The target was an SCP2 domain-containing protein from Chloroflexota, and the sequence used may represent just one domain of it. The site combined a helical surface with a neighbouring beta strand, offering a binder both side chains to pack against and backbone to pair with.

Target sequence: MPVYQSAEQFYTVMKKVFEGVAQQPEHVDAFMHSNLVVRMNVTNPDAEILLDGRQPPLEVFFGPRPGRANIEIALSADLLHALWMGIESTRQAFFDGRIQTRGNLLKAMPLIEVFLAAERIYPSIARDHGLLDQS

The binder was a 120-residue nanobody (VHH), which began as: EVQLVESGGGLVQPGGSLRLSCTTSTSILIFNTQGWYRQAPGKQRELVASITSDGTLNYADSMKGRFTISRDNARNTVFLEMNNLTTEDTAVYYCNANSLEGGTLFKLYWGQGTQVTVSS

Here is the predicted structure of the unmutated complex.
Amino acid sequence: MPVYQSAEQFYTVMKKVFEGVAQQPEHVDAFMHSNLVVRMNVTNPDAEILLDGRQPPLEVFFGPRPGRANIEIALSADLLHALWMGIESTRQAFFDGRIQTRGNLLKAMPLIEVFLAAERIYPSIARDHGLLDQS
Amino acid sequence: EVQLVESGGGLVQPGGSLRLSCTTSTSILIFNTQGWYRQAPGKQRELVASITSDGTLNYADSMKGRFTISRDNARNTVFLEMNNLTTEDTAVYYCNANSLEGGTLFKLYWGQGTQVTVSS
Repeated sequence: MPVYQSAEQFYTVMKKVFEGVAQQPEHVDAFMHSNLVVRMNVTNPDAEILLDGRQPPLEVFFGPRPGRANIEIALSADLLHALWMGIESTRQAFFDGRIQTRGNLLKAMPLIEVFLAAERIYPSIARDHGLLDQS
Repeated sequence: EVQLVESGGGLVQPGGSLRLSCTTSTSILIFNTQGWYRQAPGKQRELVASITSDGTLNYADSMKGRFTISRDNARNTVFLEMNNLTTEDTAVYYCNANSLEGGTLFKLYWGQGTQVTVSS
């Protein structure tokens, strides 16, 4: 059974996650130093998030958005949930291909910082949104 | 363009107090969360205090009881009141804010920082 029942639910949770990520400057600064634009292509449900860290302010777009990204990653919402719950290793998932990556993989390492920041705060957000009872 | 400007920093003796201000170029009602952070020499930037649009406060454990975050919506200003300062509070203090434009565009803004030096 999918963790998320709709793209709308997924985006609602993601907005809260990035609010919490924004309170962790050590991880955000690491991403901003990379000067990257990253597109996250999510399935089950279908969703898109674009992180634009090229210049302040950090911008995160929720929803389909045309344009190019330096790095594109693809993963299911169920995998994303497992990574941010700490059930699966973020670093391992990048390196063993469970997160499909298009673009220079070595340049994708700063995105791992964002994922680590998300992992710190996601379990409480998931609980607050009833996502822990849907497995 | 949204701009955040810190003020109120300076030199203060141990045991002293300072009030930092963060004034925005727009209504602060557009922000979901505003916060104060600090970066001491050789350290990473760390959260000091934050306030959400609904008034929820969050303090780093080491700042509780000494520091108070508040806001004045009419003046588009967020304050950090710092009391009983020690040399370990010496740092550059930054404010930040985030917004969600049109429900789909998240932005994270930072100020330029203001220096606080606690020295006898």

Residues are numbered sequentially along each chain, with no antibody numbering scheme. Every structure and outcome described here was computed, and none was measured.

The helical part of the site included target K15, F18, E19, A22, Q23, P25, E26, D29 and M32, while the strand ran from L58 to F62, with loop residues P57 and R65 nearby. In the starting model, the binder's CDR3 lay along that strand, and framework residues Y37, Q44, R45 and W110 met the target between Q23 and D29. Each round applied one or more mutations to the running best, initially the starting design, and compared the result with it.

Round 1 tested L105Q in CDR3, which was predicted to be strongly affinity-reducing. Binder L105 had packed against E59 and F61 on the target strand, whereas the glutamine variant could not be placed on the target with confidence. A polar amide is probably a poor substitute for leucine against an aromatic ring and the carbon stem of a glutamate. The starting design remained the running best.

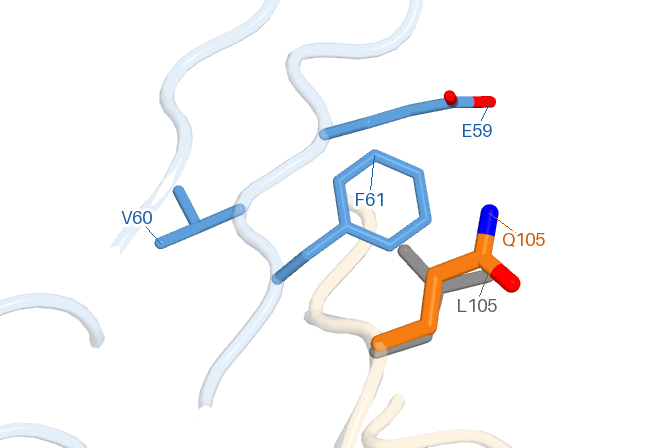
L105Q beside target E59, V60 and F61, with the old side chain in gray, the new one in orange and target residues in blue. Only one of the repeated predictions is pictured each time, with dashes for its possible hydrogen bonds; the description keeps to bonds found in a majority of the models.

In round 2, L100V, F106L and K107E together left the predicted affinity badly compromised. In the binder's CDR3, L100 had rested on target K15 and F62, F106 on E19, A22 and V60, and K107 on P57 and E59, forming a salt bridge with the latter. No reliable complex emerged for the variant. Shrinking hydrophobic side chains and placing an acid beside E59 could both have hurt, but the effects could not be separated. None was kept.

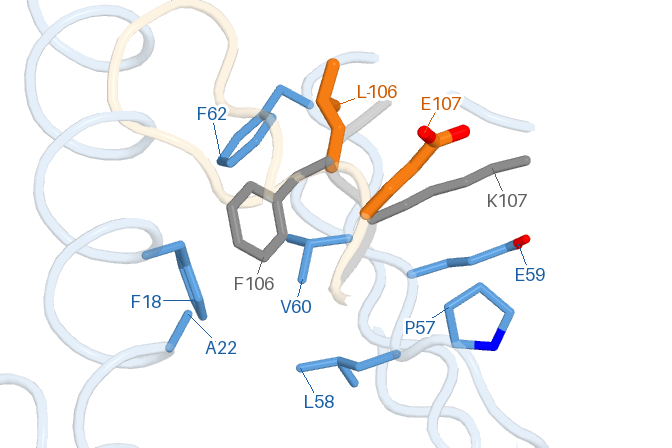
F106L and K107E, overlaid on the earlier design's pose, near target P57, E59, V60 and F62.

Round 3 introduced L100I and gave roughly unchanged predicted affinity. Isoleucine still packed against target K15 but no longer reached F62. This suggested that a similarly sized hydrophobic residue could serve here and that the F62 contact was dispensable. The running best retained leucine.

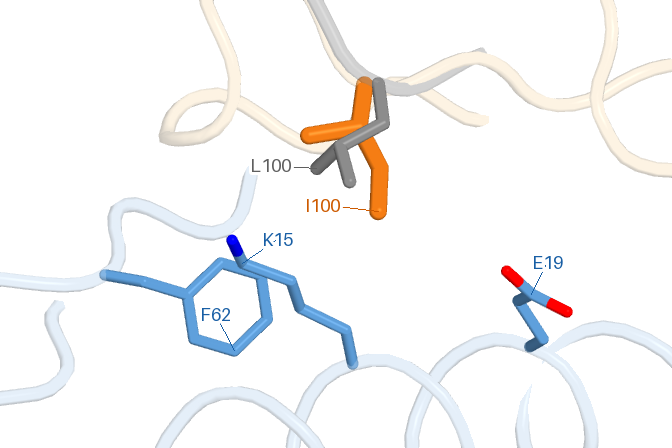
L100I with target K15, E19 and F62.

The round 4 mutation, F106W, was predicted to be affinity-enhancing. Tryptophan preserved the backbone hydrogen bond to target V60 and the packing on A22 and V60. It gave up packing on E19 but reached F18, L58 and F62. The larger ring system probably filled the hydrophobic space between helix and strand more completely. This variant became the running best.

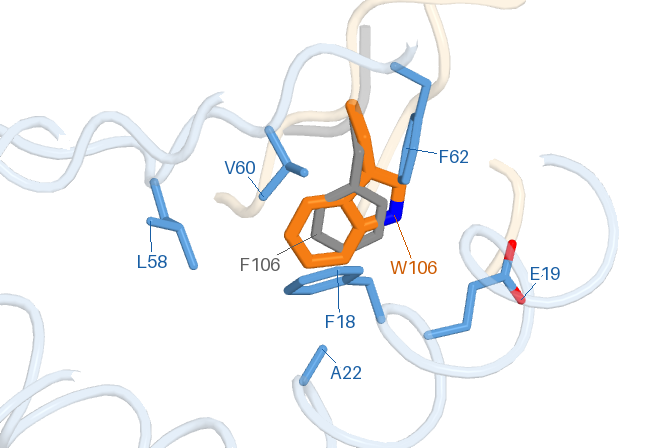
F106W among target F18, E19, A22, L58, V60 and F62.

When L100Q, G103A and T104S were introduced in round 5, the computed affinity fell sharply. Yet the contacts of these CDR3 residues changed little. Binder Q100 still packed on target K15, A103 kept the backbone hydrogen bond to K15, and S104 kept the backbone pairing with F62. Position 100 lost its packing on F62, but so had L100I without a clear penalty. The contacts therefore did not explain the drop, and the set was discarded with no single mutation to blame.

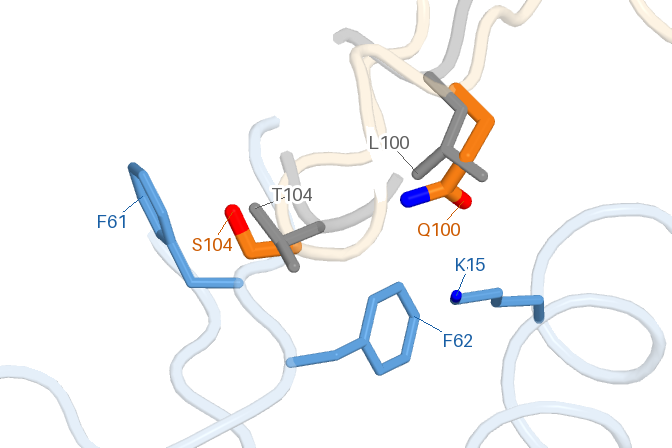
T104S and L100Q near target K15, F61 and F62.

Round 6 made the CDR1 mutation T33R and produced a large predicted loss of affinity. Binder T33 had hydrogen-bonded to target E19, while arginine only grazed E19 and Q23. Binder L100 also came away from F62. Although a positive charge near a glutamate looks attractive, the long side chain apparently fitted less well than the short hydroxyl-bearing one. Threonine stayed.

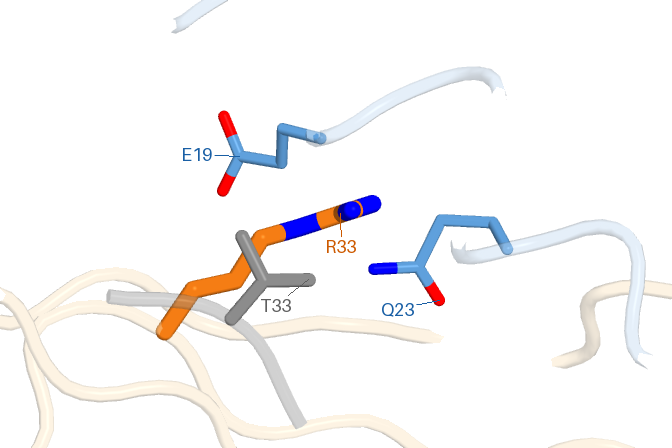
T33R next to target E19 and Q23.

In round 7, W106L came out as strongly affinity-reducing in the prediction. Leucine held the backbone hydrogen bond to target V60 and packed on F18, E19 and V60, but lost tryptophan's contacts with A22, L58 and F62. Being hydrophobic was evidently not enough, and the position seemed to need a broad ring spanning helix and strand. The running best kept W106.

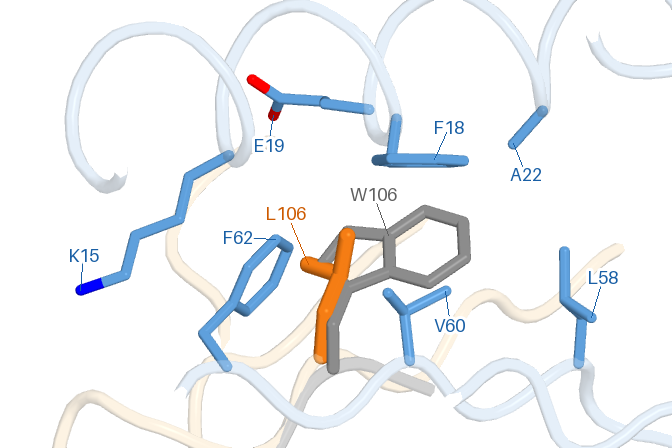
W106L with target F18, E19, A22, L58, V60 and F62.

With N32M, W106V and L108V in round 8, the binder's expected affinity was severely weakened. N32 in CDR1 had hydrogen-bonded to target E19, W106 had lain between helix and strand, and L108 in CDR3 had packed on A22 while pairing its backbone with L58. The variant had no dependable binding pose. Removing tryptophan was a plausible cause given round 7, but the loss of a polar partner for E19 or the shorter side chain at 108 could also have contributed. All were dropped.

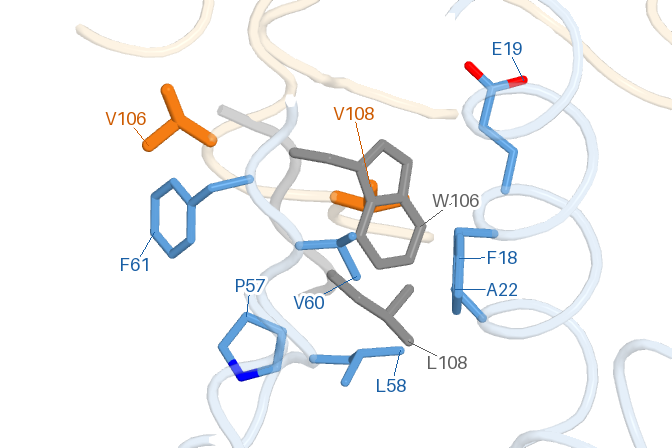
W106V and L108V near target F18, A22, L58 and V60.

Round 9 tried L108R, for a large predicted loss of affinity. Leucine's packing on target A22 and backbone bond to L58 gave way to a complex too uncertain to interpret. Arginine probably suited this spot poorly because it brought a long, charged side chain to a small nonpolar surface. The mutation was not carried forward.

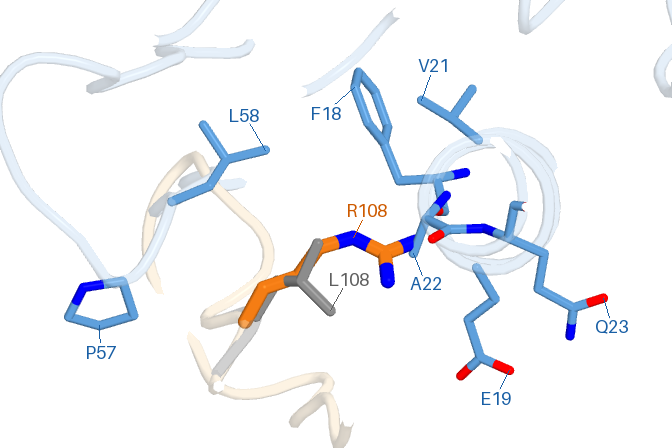
L108R, overlaid on the earlier design's pose, near target A22, Q23, P57 and L58.

W106R, in round 10, was predicted to be heavily affinity-reducing. Tryptophan had contacted target F18, A22, L58, V60 and F62, but with arginine the binder found no convincing placement. Arginine is large, yet burying its charge among those nonpolar residues would be costly, even with E19 nearby. Together with W106L, this suggested a need for both bulk and aromatic character. The running best was unchanged.

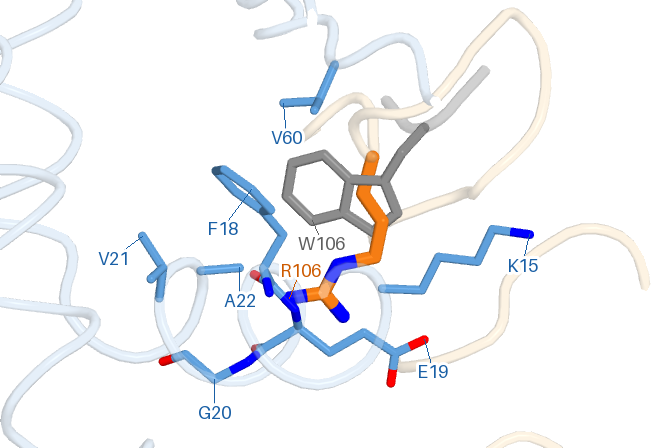
W106R, overlaid on the earlier design's pose, near target F18, E19, A22 and V60.

Round 11 introduced N98S in CDR3, and the modelled affinity improved. Asparagine had made only marginal contact with target E19, whereas serine hydrogen-bonded to it, and binder W106 now packed against E19 too. The shorter side chain probably put its hydroxyl at a better distance and angle for the carboxylate. This design, carrying F106W and N98S, became the running best.

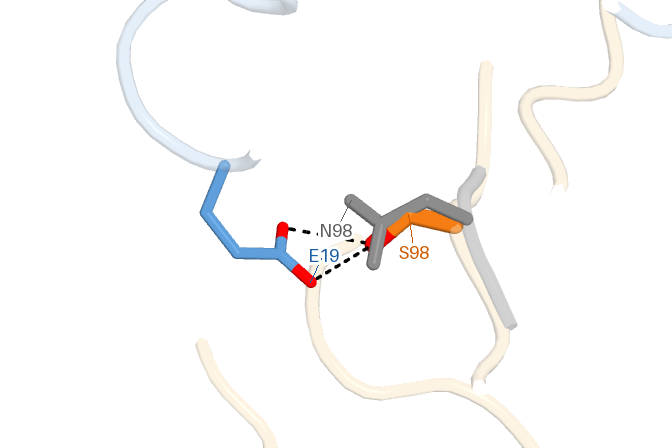
N98S beside target E19.

Round 12 applied T33R to that new background and gave a steep predicted loss of affinity. This time arginine replaced threonine's hydrogen bond to target E19 with a salt bridge, and binder Y37 gained a hydrogen bond to Q23. However, the binder lost the N32 hydrogen bond to E19, the Y37 packing on P25 and the R45 salt bridge with D29. In both backgrounds, accommodating arginine seemed to disturb contacts elsewhere, so even a new salt bridge did not pay for itself. T33 was retained.

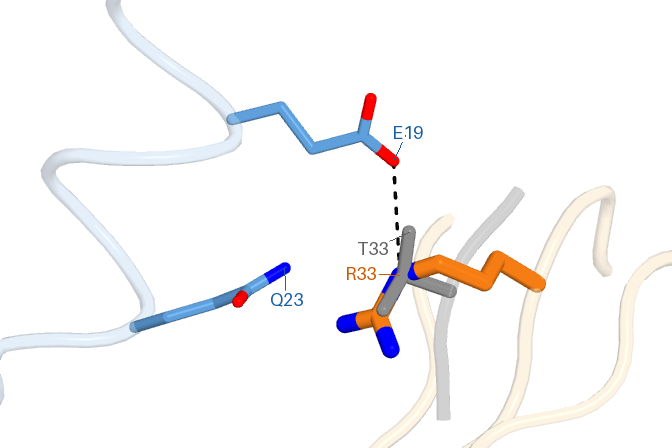
T33R with target E19 and Q23.

In round 13, L108I was predicted to be strongly affinity-reducing. Leucine had packed on target A22 and paired with the L58 backbone, but its isomer yielded no trustworthy pose. Isoleucine branches closer to the backbone, which may have interfered with the fit. Since arginine had also fared badly, position 108 appeared sensitive to shape as well as polarity, and leucine stayed.

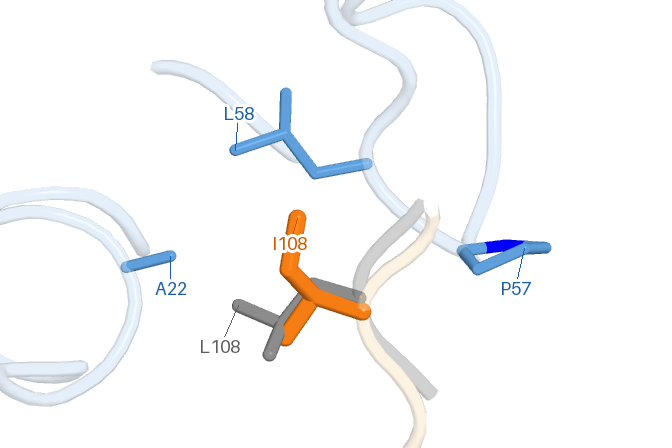
L108I near target A22, P57 and L58.

Introduced in round 14, L100R greatly compromised the predicted affinity. Leucine had lain against target K15 and F62, while the arginine variant could not be positioned reliably. A positive charge beside K15 was probably repulsive, whereas the tolerated isoleucine had offered a neutral surface for the lysine's carbon chain. The running best kept L100.

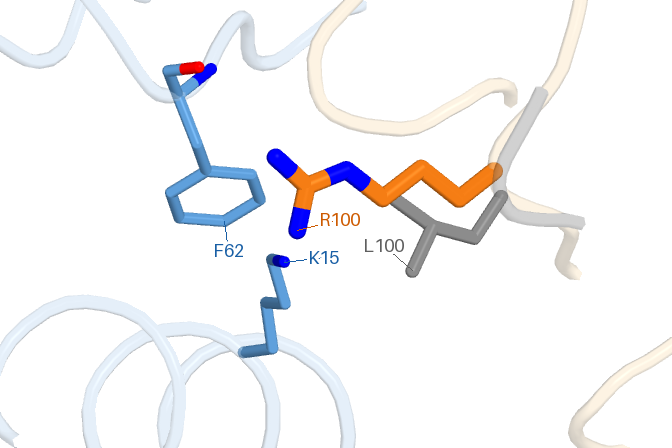
L100R, overlaid on the earlier design's pose, beside target K15 and F62.

Round 15 combined T56S, G103D and T104R, for a predicted gain in affinity. Position 56, in CDR2, made no consistent contact with the target before or after. Binder D103 kept the backbone hydrogen bond to target K15 and added a salt bridge with it, while R104, like threonine, packed on F61 and paired with the F62 backbone. Elsewhere, binder L108 gained packing on L58, W110 moved from P25 to M32, W106 stopped packing on E19, and K107 lost its salt bridge with E59. The new charge pair with K15 was a plausible contributor, but no variant isolated it. All three mutations were carried forward.

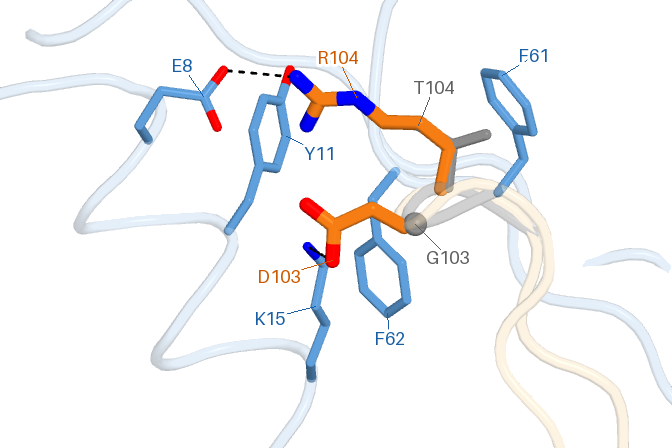
T104R and G103D near target K15, F61 and F62.

That variant was the best design overall. It carried T56S, N98S, G103D, T104R and F106W, had a confidently modelled interface, and was predicted to bind far better than the starting design.

Final sequence: EVQLVESGGGLVQPGGSLRLSCTTSTSILIFNTQGWYRQAPGKQRELVASITSDGSLNYADSMKGRFTISRDNARNTVFLEMNNLTTEDTAVYYCNASSLEGDRLWKLYWGQGTQVTVSS

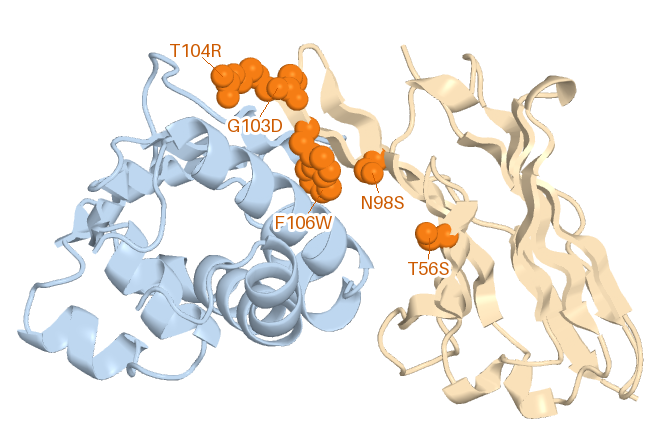
The final complex, with the target in pale blue, the binder in pale orange and the side chains that differ from the start as orange spheres.

For this target, the predictions favored a CDR3 that paired with the strand, with binder positions 104, 106 and 108 bonding to the backbones of target F62, V60 and L58. Position 106 did best with tryptophan, reaching target F18, A22, L58, V60 and F62. Leucine was preferred at binder 105, against E59 and F61, and at 108, against A22 and L58, while either leucine or isoleucine suited position 100 beside K15.

Around this core, the predictions favored short hydrogen-bonding side chains facing target E19, namely binder N32, T33 and S98. An acid at 103 complemented target K15, though its benefit was seen only alongside other mutations. Binder Y37, Q44, R45, S50, N58 and W110 covered the target from Q23 to M32, and K107 and Y109 rested on P57, but none was tested individually. The substitutions to avoid, by these predictions, were arginine at binder 33, 100, 106 or 108, glutamine at 105, leucine at 106 and isoleucine at 108.